Fitting a Minibinder to a Campylobacter DUF4299 Protein

A beta sheet poses two chemical problems for a binder. Its edge offers backbone groups that form hydrogen bonds only with a well-aligned partner, while its face presents side chains that must give up their water to be covered. On the target considered here, a DUF4299 domain protein from Campylobacter, that face mixes aromatic, aliphatic and hydroxyl groups, and charged loops surround it.

The target sequence is: MSLTFSVKNKKKLLGGYAKALSEREISALVEGLFFFNSEQEEPSANELGADVMIAGVWQKSVRGFELNYEDGEYIVRVYTPSGVGDWQIALELLSKLSAQTGSKIECDNEKNYDSEQILKFDYETDIMWGLEALKDIKEKNQTLYISGVERDVAFDAVMVDEIFASASPAAKFDEMMRQVQYLDAYSAKEHLYQDKDGNEIFGTYTLSENLPTILPYAPSPSWQAQEALGDRKVSRWVLTLVVGVDEKDAHVLDECEYGAFMANLPKEKYHFIDAANVLVEPLSEDEMREILQKAKA

The starting design, an 81-residue minibinder, is: GPPIPIYSQPSSRRPMSKDLREFKKKLDKLIRELQENPDMDPEVVVEIARELIKEVQEIGTDDPHGLADFQLTLVLLYRYS

Predicted structure:
């Protein structure tokens, strides 16, 4: 779910549209504007194109908003629900684009706005609409991932109840998203491997010594992994333990059945950051070996 | 035979130097080749992975989590090839 806004660029005297602003020019319109999905160290000087950028401001944005340019129009898409900061930054950009182009801002709600009117857009109503839709999690007893600028966040029925029990559900949702986005920790990656001679598929995540790491507590294939799996199933999960990264000699210490390792991880060494994921405090090699000993006993 | 990678979650989308972006292309290419050519010689894969581990360590970065992401992905390829 989302709301999409568009702003037509200036028309040239001989037809067509003026050159689109570049990432660099866009980032200058709004203080601190940042492109979360860019791999460039600096904003590009090339004109904005059809490829979707995720824009926002570091530490203020929780989901960001989509930005691209197609057919002479700047396009901004804000997710439903988004955080208050996501909305405020998107509306500021839309206002600046409207002022610069002289065009009104069109929305897929069939309304339009000028550069001043857009700043008064009732985004809290849209946030609340999205939060009401999350109540389906309770009826289906499911976990749902909501995308964030740095990390997706797992929501369950307990978290939804906490949102609606809060004095401000929109502020509570924003807080829950923000507390996960800017953690100074490594997000471990999902890897699936297939036995060449058999039908067995196993999944693994990596835990490196002395590295604070975000991991699923009890992993299952992601929706992205499901496309690669087709009808095949993951038969087992392992945690792969790595040492020597700081000494430029990274290698596997050992691997362990995932559930067994987590069952023997001391409670004081981790905490849940959302419905499905934990932050594991940095573990030394000795601590890893101690846990391995218990998990394999 | 050795296990074949069938899915790897993409590396971090953090800002990177030109050298790291070119490195990421090499790593992504290796993963794709392994997925598309399961008969690839395991000794060749291990050697390529080992060389890439050394390369990313020499390039370095101010983003320790991005560096770890590349190194840990390669260590898995080395371990399971």
């Amino acid at each position: 779910m989302s709301l999409t806004f568009s702003v037509k660029n200036k028309k040239k005297l001989l037809g067509g549209y003026a050159k689109a602003l570049s990432e660099r020019e866009i980032s200058a319109l709004v203080e601190g504007l940042f492109f979360f999905n860019s791999e460039q160290e600096e904003p590009s000087a090339n004109e904005l194109g059809a490829d979707v950028m995720i824009a926002g401001v570091w530490q203020k944005s929780v989901r960001g908003f989509e930005l691209n340019y197609e057919d002479g129009e700047y396009i901004v898409r804000v997710y439903t629900p988004s955080g208050v900061g996501d909305w405020q930054i998107a509306l500021e950009l839309l206002s600046k684009l409207s002022a610069q182009t002289g065009s009104k801002i069109e929305c897929d709600n069939e309304k339009n706005y000028d550069s001043e009117q857009i700043l008064k857009f009732d985004y809290e109503t849209d946030i609340m609409w999205g939060l009401e839709a999350l109540k389906d999690i309770k009826e289906k007893n499911q976990t749902l991932y909501i995308s964030g600028v740095e990390r997706d966040v797992a929501f369950d029925a307990v978290m939804v109840d906490e949102i609606f029990a809060s004095a401000s559900p929109a502020a509570k949702f924003d807080e829950m998203m923000r507390q996960v986005q800017y953690l100074d920790a490594y997000s471990a990656k999902e890897h699936l491997y297939q036995d060449k001679d058999g039908n067995e598929i196993f999944g693994t995540y990596t835990l490196s010594e002395n590295l604070p790491t975000i991991l699923p507590y009890a992993p299952s294939p992601s929706w992205q992994a499901q496309e690669a799996l087709g009808d095949r199933k993951v038969s087992r999960w392992v945690l792969t333990l790595v040492v020597g990264v700081d000494e430029k000699d990274a290698h596997v210490l050992d691997e362990c059945e995932y559930g067994a390792f987590m069952a023997n991880l001391p409670k004081e060494k981790y905490h849940f950051i959302d419905a499905a994921n934990v932050l594991v405090e940095p573990l030394s090699e000795d601590e890893m070996r101690e846990i391995l000993q218990k998990a394999k006993a | 035979g050795p296990p074949i990678p069938i899915y790897s979650q993409p590396s971090s989308r953090r800002p990177m130097s030109k050298d790291l972006r070119e490195f990421k292309k090499k790593l992504d290419k290796l993963i794709r080749e392994l997925q598309e050519n399961p008969d690839m010689d395991p000794e060749v894969v291990v050697e390529i992975a080992r060389e890439l581990i050394k390369e990313v360590q020499e390039i370095g970065t101010d983003d320790p989590h991005g560096l770890a992401d590349f190194q840990l992905t390669l260590v898995l390829l080395y371990r399971y090839s």

The binder pairs a short strand with the edge of the sheet and lays its third helix across the face. Each step makes one or two substitutions in the parent, meaning the best design so far, and is judged against it. All structures and effects described here are computed predictions for the interface, not measurements.

The first step, Y7S in the binder's strand, is predicted to destabilize the complex. Tyr7 rests against target Glu190, Leu192, Gln224, Ala225 and Ala228. Serine keeps the backbone hydrogen bond and packing with Leu192 but cannot reach the others, which suggests that the ring adds something strand pairing cannot supply. Tyrosine stays.

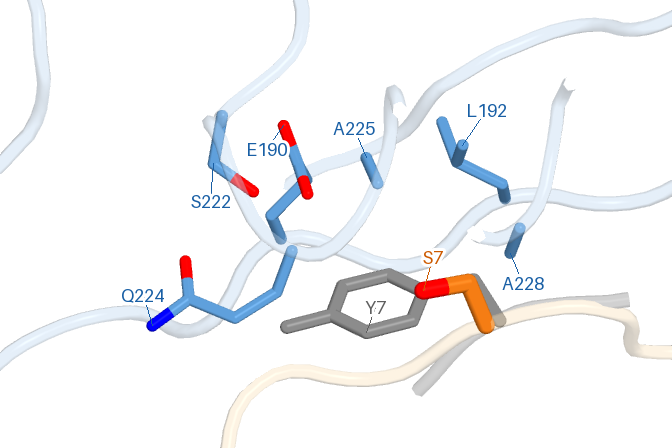
Y7S is shown with the old side chain in gray, the new one in orange, and target residues including Glu190, Leu192 and Gln224 in blue. Throughout, dashed lines are the polar contacts of just the one model drawn; the text counts only contacts that most of the models share.

Next, A68S and V75E are made together in the third helix, and predicted affinity rises. Val75 lay against target Ala250 and His251. The binder now shifts, and Glu75 hydrogen bonds to target Tyr193, Thr204 and Thr240, whose hydroxyls are natural donors for a carboxylate. Ser68 packs against target Tyr186 and Lys189, where alanine only grazed the surface, and binder Lys24 loses its salt bridge to target Glu39. The new hydrogen bonds are an appealing explanation, but the effects of the two substitutions cannot be separated. Both enter the parent.

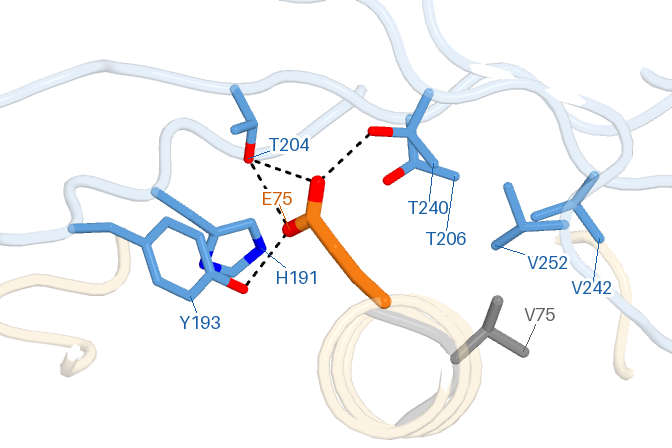
V75E is shown among target Tyr193, Thr204, Thr240 and their neighbors.

With Q71E, also in the third helix, computed binding goes down. Glutamine and glutamate both hydrogen bond to target Tyr186 and Ser208 and pack against Tyr186 and Thr206, so the contacts do not explain the loss. Perhaps a charge costs more to strip of water here and gains nothing in return. Gln71 is retained.

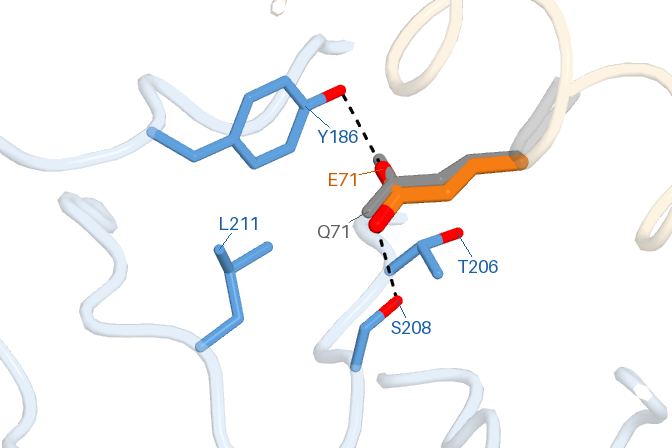
Q71E is shown beside target Tyr186, Thr206 and Ser208.

Pairing L76A with Y78F in the same helix makes predicted affinity fall sharply. Leu76 only brushes target Tyr193 in the parent, and alanine makes no lasting contact. Phe78 keeps the tyrosine's packing against target Val252 and Glu255, while binder Glu75 stops packing against Tyr193. Leucine may help seat the helix, or the tyrosine hydroxyl may matter more than its contacts suggest. Neither substitution is kept.

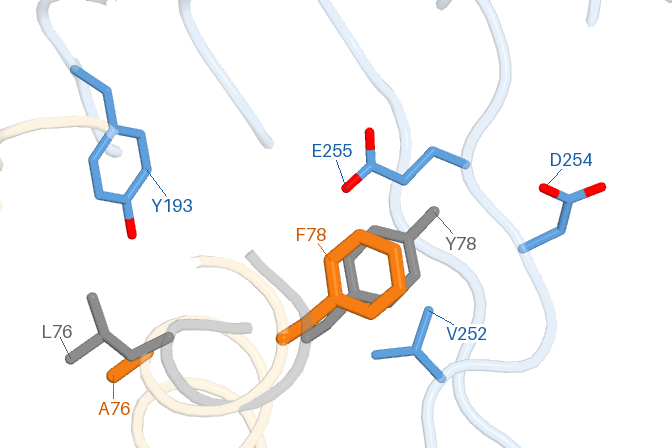
L76A and Y78F are shown with target Tyr193, Val252 and Glu255.

F70L, again in the third helix, is predicted to stabilize the complex. Leucine meets the same target residues as phenylalanine, Val245 and Ala250. Elsewhere, binder Arg21 gains contact with target Gln40, and binder Ser68 parts from target Lys189. These changes offer no clear cause, though a smaller aliphatic group may fit this nonpolar patch more comfortably than a ring. Leu70 is carried forward.

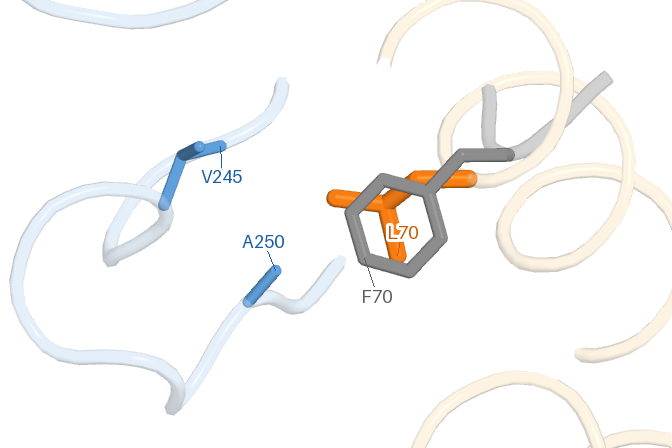
F70L is shown against target Val245 and Ala250.

When P2L near the amino terminus accompanies E75R in the third helix, computed binding goes down steeply. The variant cannot be placed reliably on the target, so its contacts are unknown. In the parent, Pro2 hardly reaches target Lys196, whereas Glu75 sits among the target's hydroxyls. A long, positive arginine could not accept their hydrogen bonds, making it the likelier cause, although it is not tested alone. The parent stands.

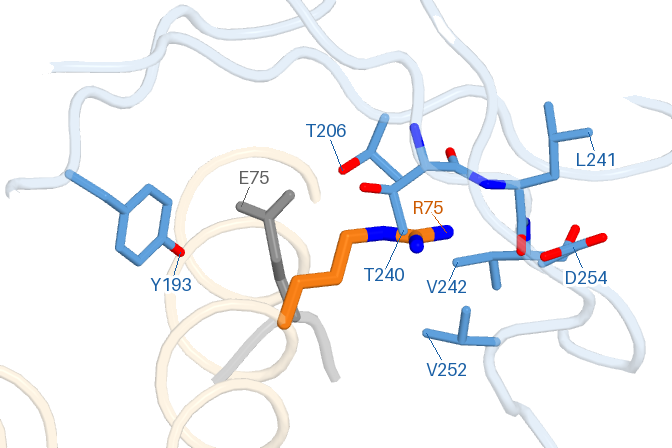
E75R is shown near target Tyr193, Thr206 and Thr240, with the variant laid onto the parent's pose.

Shortening a third-helix side chain with L67V leaves predicted affinity about the same. Valine keeps the contact with target Tyr186 and gives up target Leu211, while binder Arg21 gains a hydrogen bond to the backbone of target Glu39. The reach to Leu211 appears dispensable, but with no clear gain, Leu67 remains.

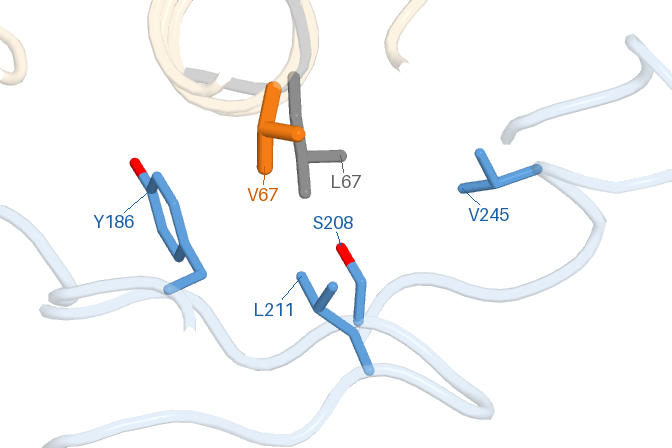
L67V is shown with target Tyr186, Ser208 and Leu211.

G1Q at the amino terminus and R21L in the first helix together leave computed binding essentially unchanged. Gln1 settles against target Lys196, which glycine scarcely met. Leu21 still touches target Glu39 but loses Gln40, and binder Arg13 forms a salt bridge with target Asp152. These changes may be minor or may cancel, and neither substitution is adopted.

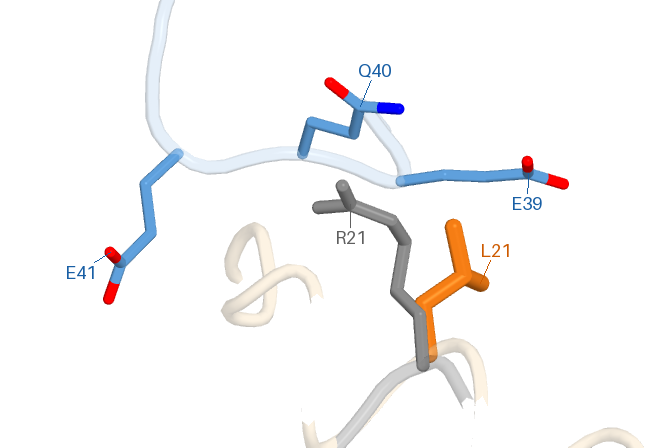
R21L is shown beside target Glu39, Gln40 and Glu41.

The combination of P15M, in the loop after the strand, and E75D, in the third helix, is predicted to destabilize the complex greatly. Met15 keeps proline's contacts with target Gln40 and Glu41 and adds Ser38. Asp75 still hydrogen bonds to target Tyr193 and Thr240 but no longer reaches Thr204. The carboxylate may need glutamate's extra length, or the loop may need proline's rigidity. Both substitutions are dropped.

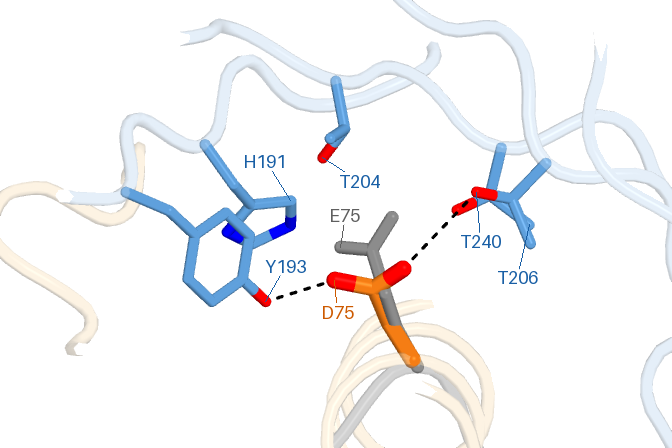
E75D is shown with target Tyr193, Thr204 and Thr240.

With P15H alone in that loop, predicted affinity falls a long way. Histidine lies against target Asp51 instead of Gln40 and Glu41, and binder Arg21 loses its hold on target Glu39 and Gln40. Proline restricts the backbone, so it plausibly holds this stretch in a shape that matches the target's loop. Pro15 stays.

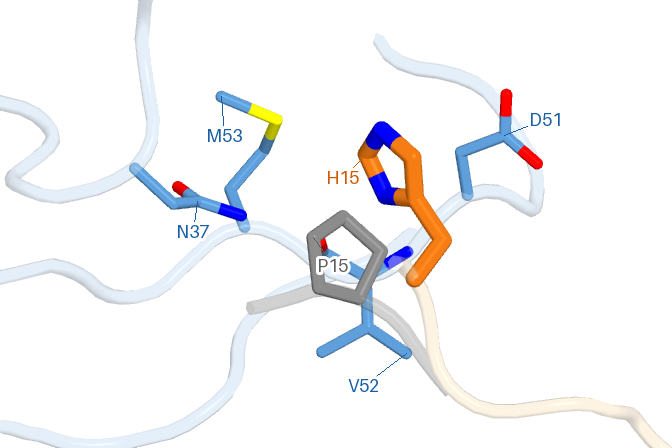
P15H is shown near target Asn37, Asp51 and Met53, with the old binder laid onto the new pose.

Y7S returns in the strand, now with Y78D in the third helix, and computed binding goes down markedly. Ser7 again retains only target Leu192. Asp78 trades packing against target Val252 and Glu255 for a salt bridge with target Lys140, while binder Arg14 loses its bridge to target Glu150. Y7S alone cost less, albeit in an earlier parent, so removing the second ring probably adds to the damage. The pair is discarded.

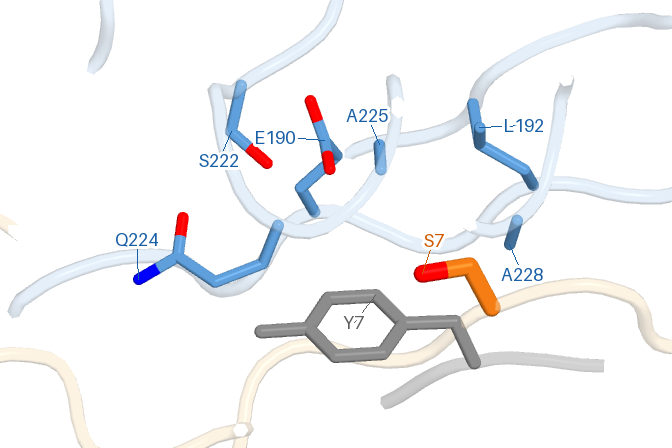
Y7S is shown with target Glu190, Leu192, Gln224 and Ala225.

Predicted affinity falls when Y7L in the strand is combined with L72I in the third helix. Leu7 preserves strand pairing and touches target Leu192 and Ala225, but misses Glu190 and Gln224. Ile72 meets target His191 as leucine did. Incomplete replacement of the tyrosine's surface is a reasonable inference, though isoleucine's branching may also disturb the helix. The parent is unchanged.

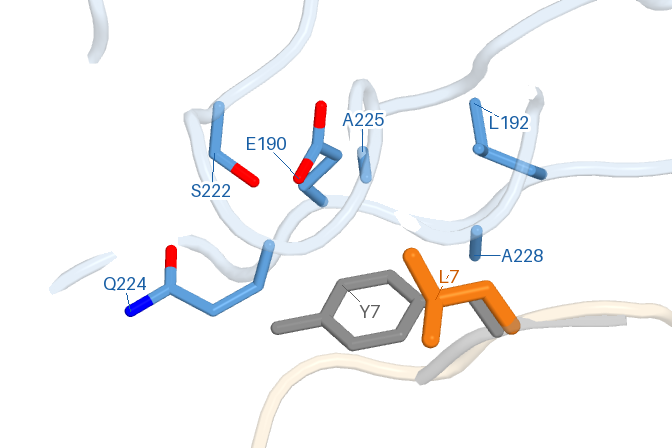
Y7L is shown among target Glu190, Leu192, Gln224 and Ala225.

L67F and L74M, both in the third helix, are predicted to destabilize the complex severely. Phe67 adds target Ser208 and Val245 to leucine's contacts, and Met74 extends beyond target Val242 and Ala250 to His251 and Val252. Binder Gln57, however, loses its hydrogen bond to the Ala250 backbone. Touching more residues need not mean fitting better, and these side chains may crowd the helix against the target. Both leucines stay.

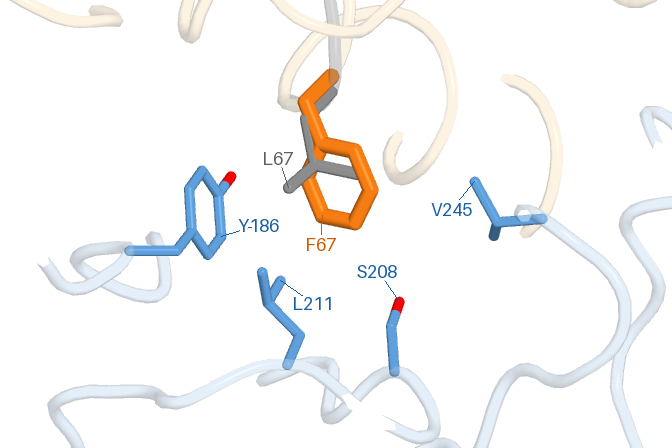
L67F is shown with target Tyr186, Ser208, Leu211 and Val245.

After Q9L, just beyond the binder's strand, computed binding goes down. Leucine preserves the backbone pairing with target Glu190 and packs against target Lys189 and Gln224. It cannot make glutamine's additional hydrogen bond to the Glu190 backbone, which probably accounts for the loss. Gln9 is kept.

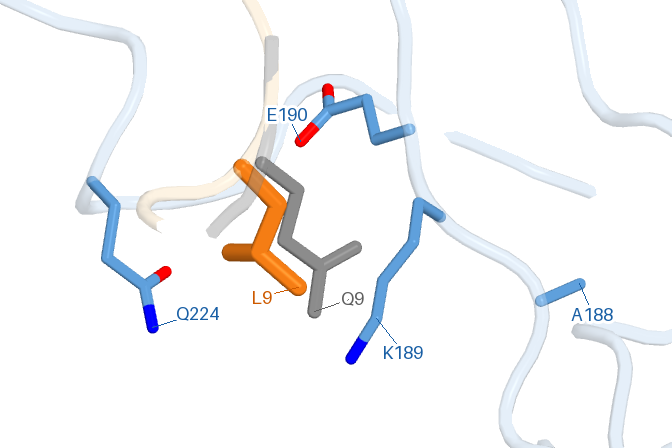
Q9L is shown beside target Lys189, Glu190 and Gln224.

I4L in the strand and L74F in the third helix bring a large fall in predicted affinity. Leu4 still pairs with the backbone of target Gln194, and Phe74 still meets target Val242 and Ala250. Nearby, binder Gln57 loses its hydrogen bonds to the backbone of target Asp249 and Ala250, and binder Leu70 leaves target Val245. The ring may push this target loop away, although I4L could contribute. Neither is retained.

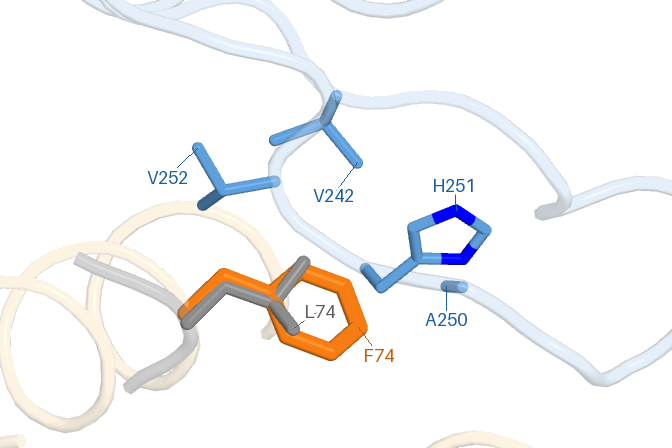
L74F is shown against target Val242, Ala250, His251 and Val252.

For I6L in the strand with L67S in the third helix, computed binding goes down substantially. Leu6 keeps isoleucine's contacts with target Leu192, Tyr193 and Ile201 and adds Ala228. Ser67 keeps target Tyr186 and loses Leu211, but valine did the same without penalty, so the contacts explain little. Serine's polarity or leucine's weaker preference for strands may be responsible. The parent stands.

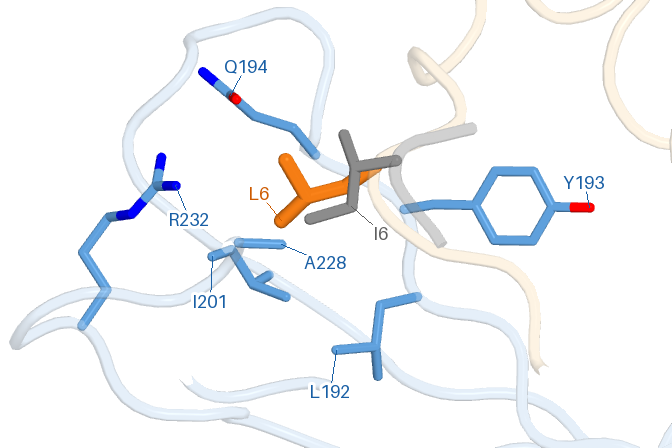
I6L is shown with target Leu192, Tyr193, Ile201 and Ala228.

Combining I4L in the strand with Y78S in the third helix is predicted to destabilize the complex strongly. Leu4 again preserves pairing with target Gln194. Ser78 abandons target Val252 and Glu255 and only skims Lys140, while binder Arg14 and Arg21 also lose contacts. The missing ring is a plausible cause, but both variants containing I4L fare poorly, so the blame cannot be assigned. Neither substitution is kept.

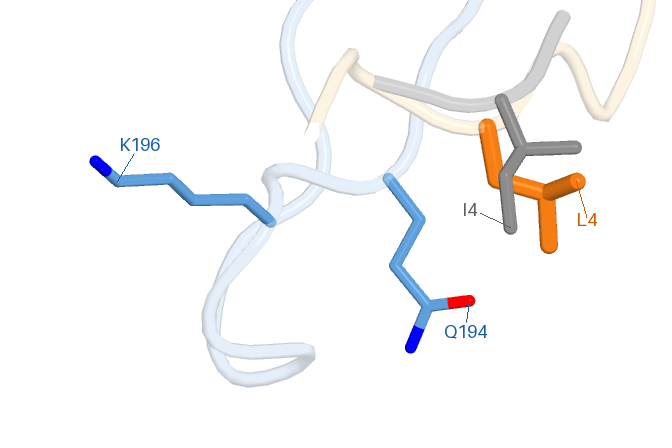
I4L is shown beside target Gln194 and Lys196.

The best design overall carries A68S, F70L and V75E. Its interface is modelled with confidence, and its predicted affinity exceeds that of the starting design.

Its sequence is: GPPIPIYSQPSSRRPMSKDLREFKKKLDKLIRELQENPDMDPEVVVEIARELIKEVQEIGTDDPHGLSDLQLTLELLYRYS

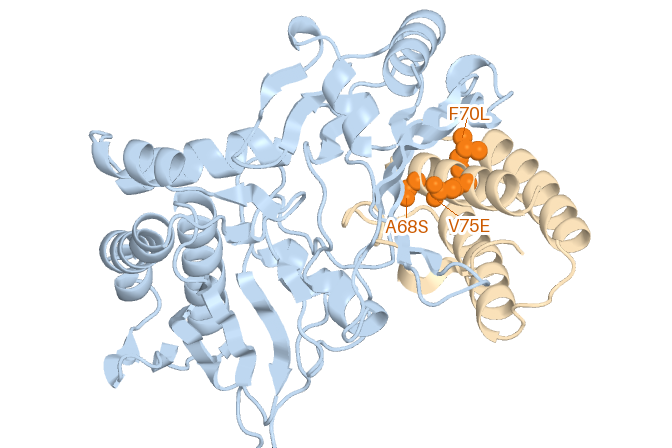
The whole final complex is shown with the target in pale blue, the binder in pale orange, and the side chains that differ from the start as orange spheres.

At the edge of the target's sheet, the predictions favor a binder strand paired with target Leu192 and Gln194, with a broad aromatic side chain at binder position 7. Beyond the strand, they favor a hydrogen-bonding glutamine at 9 and proline at 15. Isoleucine is the safer choice at 4 and 6, although the evidence there comes only from paired substitutions.

Across the face, the predictions favor a helix that offers glutamate at 75 to target Tyr193, Thr204 and Thr240, in the company of serine at binder position 68, and a neutral amide at 71 to target Tyr186 and Ser208. Around these polar groups, they favor moderately sized aliphatic side chains at binder positions 67, 70, 74 and 76, and tyrosine at 78. They argue against shrinking position 7, charging 71 or replacing the proline at 15. Less directly, because the substitutions came in pairs, they also argue against shortening the side chain or reversing the charge at 75, removing the ring at 78, and adding bulk at 67 or 74.